The target is the tRNA threonylcarbamoyladenosine biosynthesis protein TsaE from Actinomycetota.

Target sequence: MIVVEAPTPGDTRRIGRALAGLVQPGDIILLSGSLGAGKTVLAAGIGEGIGVAEPLTSPSFVLARHYRDGFMPLLHADVYRIGSAGEFEDLDLIEAARDGVLLIEWGDVVAGRLPDTCLSVEIEGGGDGTRTIRLRPSEPWSGRPLEPAMREAARGARG

Starting minibinder sequence: NRAEELREELERLARLQYELMEEAMQGEKDGSMTEEEANAKYLRVAEIDKEMYYVFFELEKEQ

Co-folded model of the target and the binder:
């Protein structure tokens, strides 16, 4: 497990941007954390790093949004409203995103139905804009320089 | 009616979130915004996520 601190919301965005530099087609990233923790800001950083022109914003009441103008397709989903594992599986989000990256807010709700190859990212907020970000990489990530990249991005607080 | 008012509030919050995110990211890109100004907007974006969920929960009760 990798733990980094984001002193400001801008650091949260920069961490997401750095993470995007390591993403490969077929990846699934699970974002978890309380309401207001900054999941959408982190997601916006990821979208920026993939080169999506418009900011990623909460899918709010739309289950998922597709972004196809970056270096790979990005499917950004919010599964908070999903009532069952069967309902989640019927959406077939993993297949829809297989040529790019699937980014799931509230992914802990459906984690038992996802491959164990996901990257889990948990954001915990301090209320003053500071955040603790915990990354739990799976096997496909073991050959990627995730920890050095996250530590370098977290030093962005100097700028 | 109450449900319609809540749907309108959700749309307003979503539009505001998009505008704040876009302003902060563009301002950082072109240097027209200080880091402190951009961070305030990102913090508001995170607060809006929370506000939208509370409005959504209230709307569900109006069903």
């Amino acid at each position: 497990m990798i733990v980094v601190e984001a002193p400001t919301p801008g650091d949260t965005r920069r961490i997401g941007r750095a993470l995007a530099g390591l993403v490969q087609p077929g990846d699934i990233i699970l974002l978890s954390g309380s309401l207001g923790a900054g999941k959408t800001v982190l997601a916006a950083g990821i979208g920026e790093g993939i080169g999506v022109a418009e900011p990623l914003t909460s899918p709010s009441f739309v289950l998922a949004r597709h972004y196809r103008d970056g270096f790979m397709p990005l499917l950004h989903a919010d599964v908070y409203r999903i009532g069952s594992a069967g309902e989640f599986e019927d959406l077939d989000l993993i297949e829809a995103a297989r040529d790019g990256v699937l980014l799931i807010e509230w992914g802990d709700v459906v984690a038992g139905r996802l491959p164990d190859t996901c990257l889990s990212v948990e954001i915990e907020g301090g209320g003053d804009g500071t955040r603790t970000i915990r990354l739990r990489p799976s096997e496909p990530w073991s050959g990627r320089p995730l920890e050095p990249a996250m530590r370098e991005a977290a030093r962005g607080a100097r700028g | 009616n109450r449900a319609e008012e809540l749907r309108e509030e959700l749309e307003r919050l979503a539009r505001l979130q998009y505008e704040l995110m876009e302003e902060a990211m563009q301002g950082e890109k072109d240097g027209s915004m200080t880091e402190e100004e951009a961070n305030a907007k990102y913090l508001r974006v995170a607060e809006i996520d929370k506000e939208m969920y509370y409005v959504f929960f209230e709307l569900e009760k109006e069903q």

Every structure here is computed, and every statement about binding comes from a predicted assessment of the interface rather than a measurement.

## Design 1

The binder receives Met21Glu, Glu28Lys, Glu35Gln and Phe56Leu, and predicted affinity falls sharply. No reliable pose emerges, so only the old contacts offer clues. Met21, on the binder's first helix, rests against target Thr40, Ala44 and Pro55, probably a poor place for a charge. Binder Glu28 forms salt bridges with target Arg13 and Arg14, which lysine would likely repel. The starting design remains the current lead.

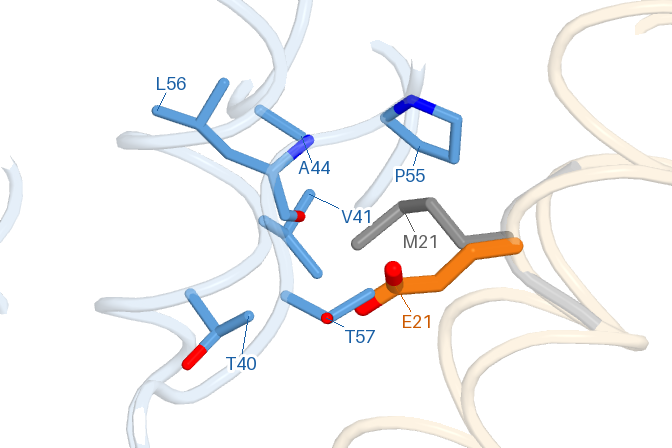
Met21Glu, laid onto the earlier pose near target Thr40, Ala44 and Pro55, with the old side chain gray, the new one orange and target residues blue. In every panel, a dashed line is a polar contact in that particular model; a bond that most other predictions lack is treated as absent in the text.

## Design 2

Met21Ser, Glu35Gln, Asn39Thr and Asp49Asn bring a large predicted loss, again without a trustworthy pose. Serine lacks methionine's nonpolar reach. On the binder's second helix, the other changes endanger Glu35's salt bridge to target Arg14, Asn39's hydrogen bond to the target Gly10 backbone, and Asp49's to target Thr40.

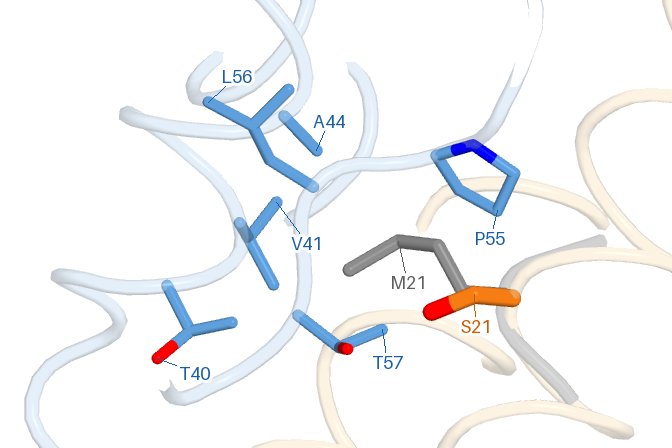
Met21Ser, laid onto the earlier pose near target Thr40, Ala44 and Pro55.

## Design 3

With Met25Arg, Glu35Asp, Ala46Tyr and Phe56Gln, the modelled interface deteriorates. Arg25 gives up target Pro55 but hydrogen bonds to the target backbone from Val52 to Glu54, while bulky Tyr46 reaches target Pro9, Val41 and Arg131. However, the shorter Asp35 loses target Arg14, and Gln56 loses target Arg81. New contacts need not repay those surrendered.

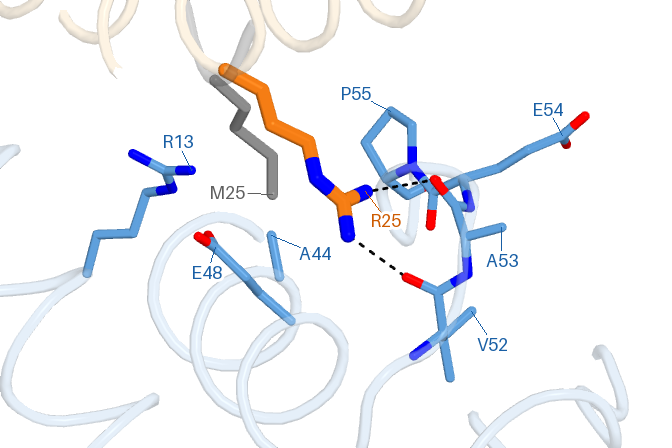
Met25Arg beside target Glu48, Val52, Ala53, Glu54 and Pro55.

## Design 4

The predicted effect of Ala46Asn and Phe57Asp is positive. Asn46 touches target Gly36, as alanine did. Asp57 stays against target Tyr80 and adds a hydrogen bond that phenylalanine's ring cannot make. That bond is a plausible explanation, although neither change is tested alone. Both carry forward in the new current lead.

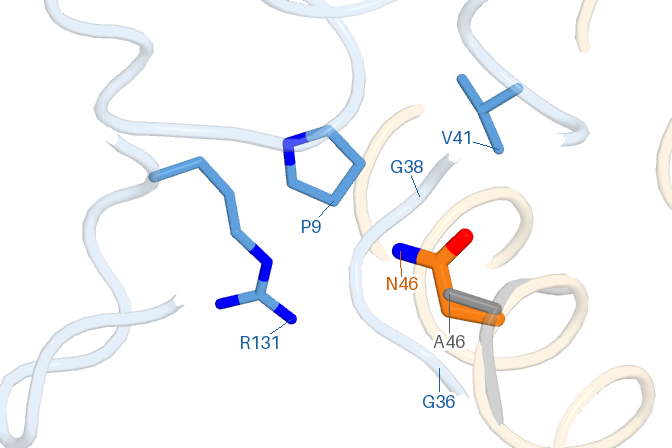
Ala46Asn near target Gly36, Gly38 and Arg131.

## Design 5

Asn39Trp and Phe56Leu cause a steep fall in predicted affinity. Trp39 still touches target Thr8 and Pro9, but asparagine's hydrogen bond to the target Gly10 backbone disappears. Leu56 preserves the contacts with target Phe61 and Arg81 and adds Ser60, which makes binder position 39 the likelier cause.

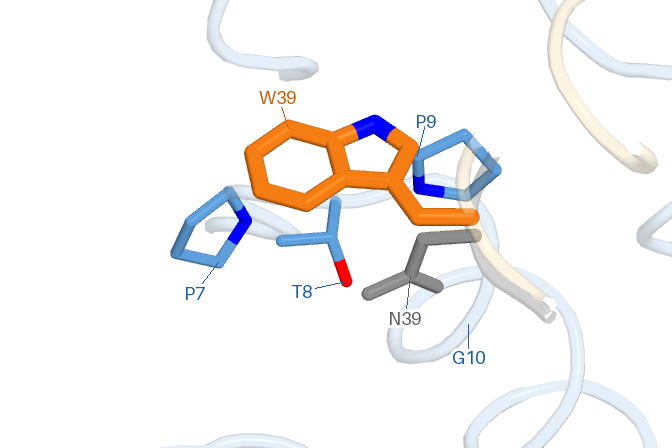
Asn39Trp beside target Thr8, Pro9 and Gly10.

## Design 6

Leu43Lys, Asn46Asp, Lys50Gln and Tyr53Leu together have a negative predicted effect. Binder Tyr53 lies among target Leu35, Tyr80 and Trp106 and hydrogen bonds to target Asp78 and Trp106. Leucine keeps some packing but cannot supply those bonds. This apparently outweighs Asp46's new salt bridge to target Arg131 and Gln50's hydrogen bond to the target Leu35 backbone.

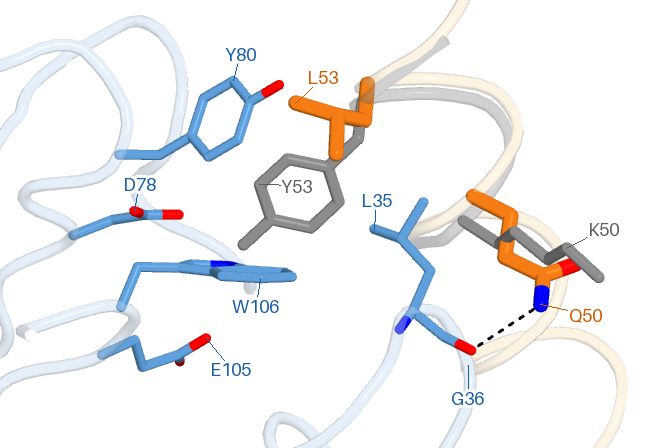
Tyr53Leu and Lys50Gln near target Leu35, Asp78, Tyr80 and Trp106.

## Design 7

After Leu10Trp, Tyr18Trp, Lys50Leu and Phe56Asp, predicted affinity falls. The contacts do not explain why: Trp10 adds a hydrogen bond to target Ser60, Trp18 retains target Glu54, Pro55 and Thr57, and Asp56 gains a salt bridge to target Arg81. Placing a charge against target Phe61 may carry a cost.

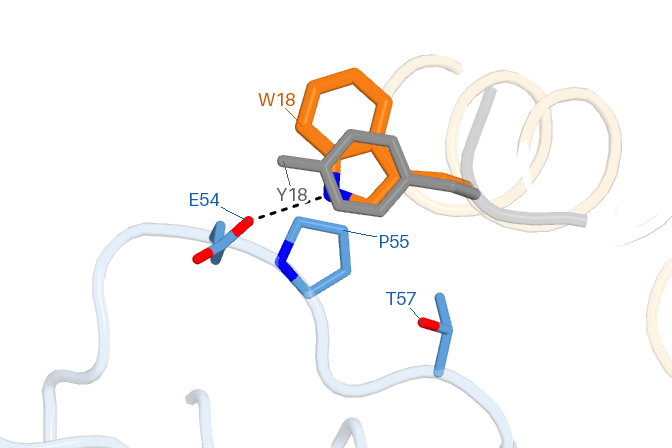
Tyr18Trp beside target Glu54, Pro55 and Thr57.

## Design 8

Met25Gln, Glu28Arg, Lys50His and Tyr53Pro produce a large predicted loss and leave the pose uncertain. Proline removes tyrosine's hydrogen bonds and probably distorts the binder's second helix. Arg28 also puts a positive charge where glutamate paired with target Arg13 and Arg14. Either could be enough.

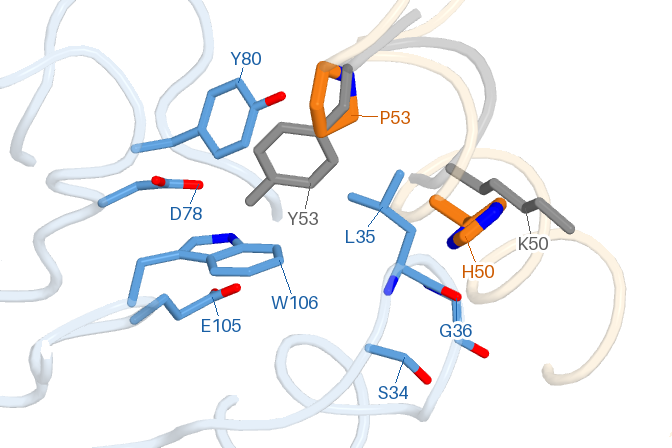
Tyr53Pro and Lys50His, laid onto the earlier pose near target Leu35, Asp78 and Trp106.

## Design 9

Gln17Asn, Met25Lys, Tyr42Leu and Leu59Tyr leave predicted affinity about level. Asn17 loses the hydrogen bond to the target Ser58 backbone, and Leu42 loses the one to target Arg13. Meanwhile, Lys25 bonds to the target Ala53 backbone and Tyr59 reaches target Phe61. These shifts may cancel, or each may matter little. The current lead stays.

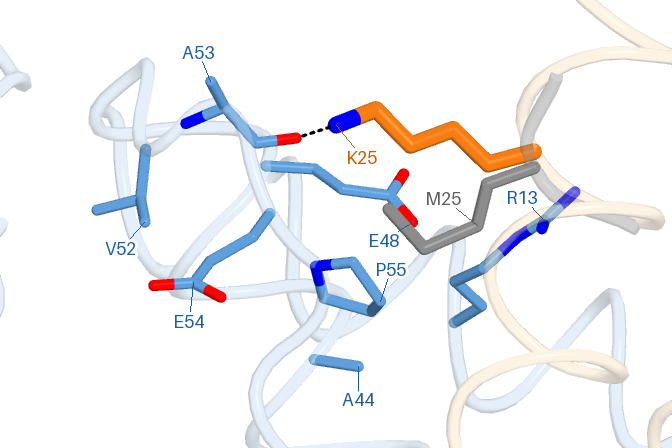
Met25Lys beside target Glu48, Ala53 and Pro55.

## Design 10

The modelled interface deteriorates greatly with Arg7Ala, Leu10Met, Met25Trp and Tyr53Ile. Binder position 7 has no lasting contact, and Met10 keeps target Phe61. Trp25 loses target Ala44, but the clearest deficit is at Ile53, which holds target Leu35 and Tyr80 while forfeiting the hydrogen bonds to Asp78 and Trp106. Nonpolar packing alone seems insufficient there.

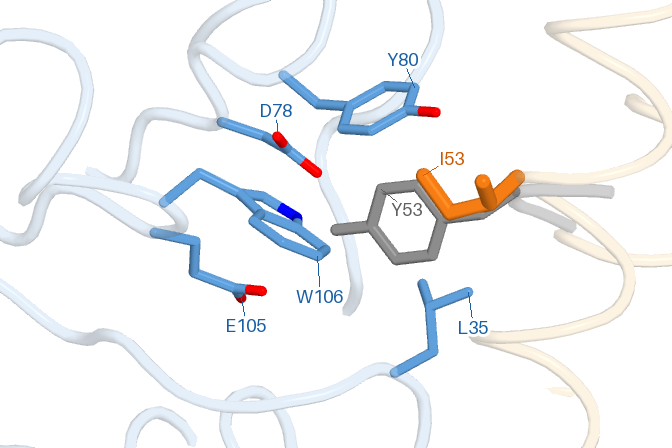
Tyr53Ile among target Leu35, Asp78, Tyr80 and Trp106.

## Design 11

For Met25Val, Glu28Ile, Lys50Ile and Met52Leu, the predicted effect is strongly negative. Short Val25 no longer reaches target Ala44, Glu48 or Pro55, and Ile28 cannot form salt bridges with the target's arginines. Ile50 keeps target Leu35 and adds Gly36, while Leu52 only grazes the target. The damage therefore probably lies on the binder's first helix.

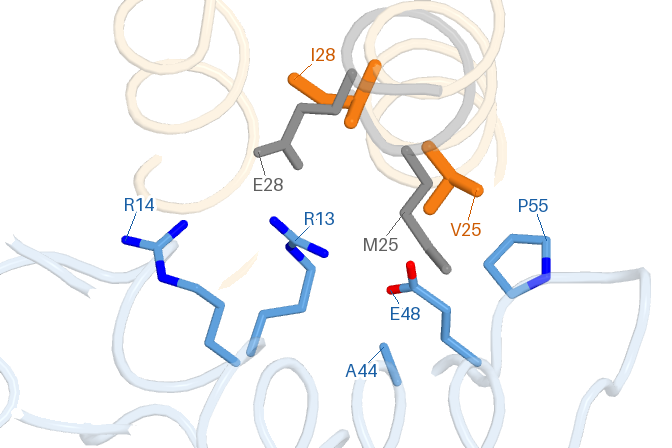
Met25Val and Glu28Ile near target Arg13, Arg14, Glu48 and Pro55.

## Design 12

Arg7Phe, Met21Asn, Asn39Thr and Tyr53Arg send predicted affinity far down, with no dependable pose. Met21's nonpolar packing, Asn39's bond to the target backbone and Tyr53's aromatic ring are all put at risk together, so their individual costs cannot be separated.

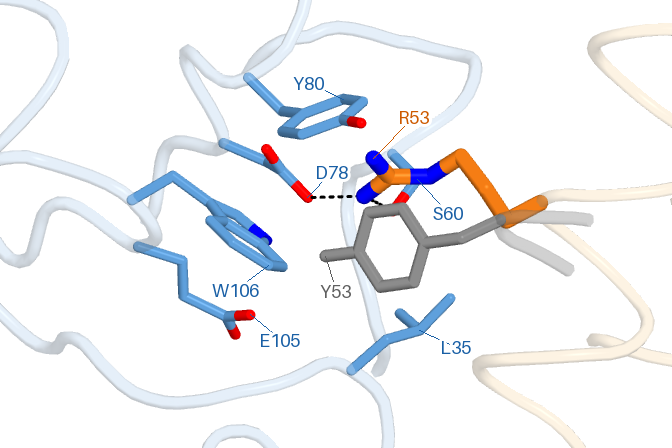
Tyr53Arg near target Leu35, Asp78, Tyr80 and Trp106.

## Design 13

Tyr18Leu and Tyr42Glu give a predicted loss. Leu18 still packs against target Pro55 and Thr57 but cannot hydrogen bond to Glu54. Glu42 forms a salt bridge with target Arg13, yet loses Gly10, and binder Met21 slips off target Thr40 and Val41. Complementary charge apparently fails to offset the altered packing.

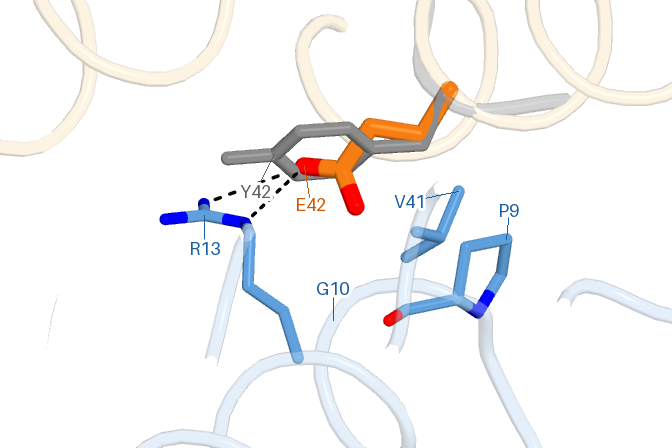
Tyr42Glu beside target Pro9, Gly10 and Arg13.

## Design 14

With Tyr42Asn and Tyr53Ile, the modelled interface deteriorates severely and no pose is credible. Asparagine offers less surface than tyrosine to target Pro9 and Arg13. Since design 9 tolerates leucine at binder position 42, whereas design 10 shares Ile53 and a large predicted loss, suspicion falls mainly on position 53.

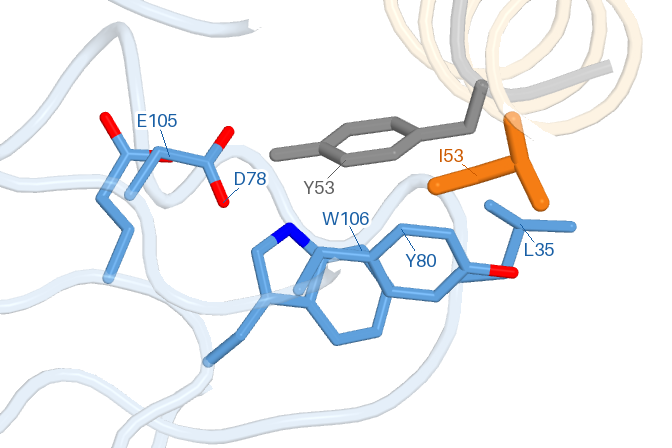
Tyr53Ile near target Asp78, Tyr80 and Trp106.

## Design 15

Predicted affinity rises with Glu4Ala, Leu43Asp, Lys50Ile and Phe56Leu. Ala4 makes no steady contact, and Asp43 merely brushes target Pro9. Ile50 presents a nonpolar side chain to target Leu35 and Gly36, while Leu56 adds target Ser60 to Phe61 and Arg81. A potentially repulsive approach between binder Asp49 and target Glu105 also disappears.

Better packing is a reasonable inference, but no single change earns the credit. Ile50 and Leu56 each appear earlier in designs with large predicted losses, showing how companions can obscure a usable change. All four changes carry forward in the new current lead.

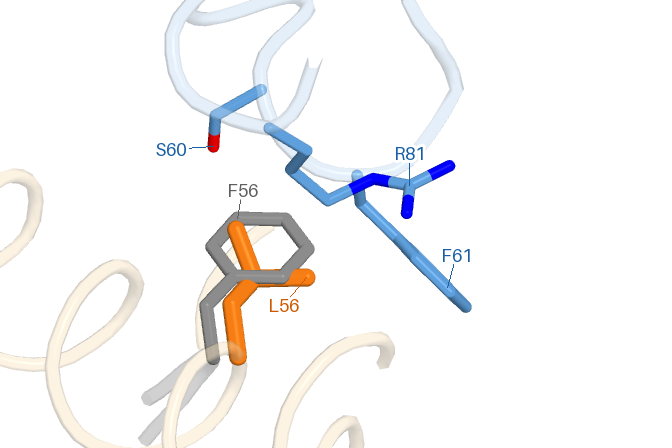
Phe56Leu beside target Ser60, Phe61 and Arg81.

## Design 16

Lys29Arg and Tyr42Leu make little difference to predicted affinity, and the current lead stands. Arg29 just skims target Glu48 and Ala53. Leu42 retains only target Pro9, losing Gly10, Val41 and the hydrogen bond to Arg13. As in design 9, binder Glu28 gains a salt bridge to target Arg17, which may compensate.

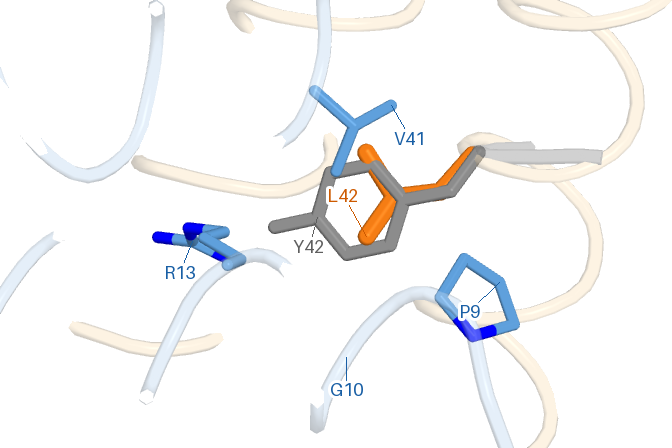
Tyr42Leu beside target Pro9, Arg13 and Val41.

## Design 17

A large predicted loss follows Glu11Arg and Asn39His. Arg11 gains packing against target Phe61. His39 remains beside target Thr8 and Pro9 but loses the hydrogen bonds to Thr8 and the Gly10 backbone. Together with design 5, this suggests that a ring cannot reproduce the geometry of asparagine's small amide.

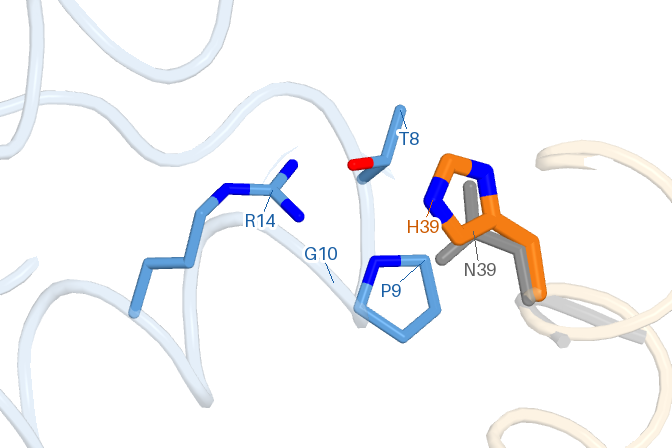
Asn39His beside target Thr8, Pro9 and Gly10.

## Design 18

The predicted effect of Glu28Asp and Lys29Arg is roughly neutral. Asp28 preserves the salt bridge to target Arg13, suggesting that charge matters more than length here. Arg29 adds a salt bridge to target Glu48 without evident benefit, and neither change is kept.

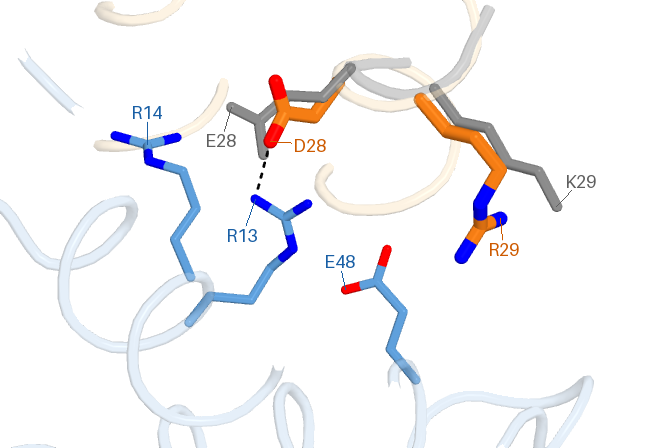
Glu28Asp and Lys29Arg near target Arg13, Arg14 and Glu48.

## What the predictions favor

The best overall is design 15, which carries Glu4Ala, Leu43Asp, Ala46Asn, Lys50Ile, Phe56Leu and Phe57Asp. Its interface is confidently modelled, and its predicted affinity is far above that of the starting design.

Final sequence: NRAAELREELERLARLQYELMEEAMQGEKDGSMTEEEANAKYDRVNEIDIEMYYVLDELEKEQ

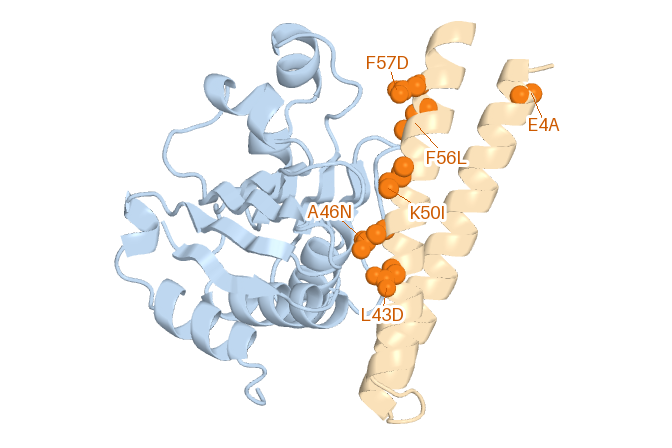
The final complex, with the target pale blue, the binder pale orange and side chains that differ from the start shown as orange spheres.

The predictions most consistently favor three binder residues: nonpolar Met21 against target Thr40, Val41, Ala44 and Pro55; Asn39 bonding to target Thr8 and Gly10; and Tyr53 combining aromatic packing with hydrogen bonds to target Asp78 and Trp106. Every design replacing one of them shows a predicted loss, although always alongside other changes.

Around these, the models favor an acid at binder position 28 facing target Arg13, a long, flexible side chain at 25, aliphatic residues at 50 and 56, and aspartate at 57 beside target Tyr80. Position 42 accepts tyrosine or leucine. They argue against polar residues at 21, rings at 39, positive charge at 28 and trading away Tyr53 for extra contacts elsewhere.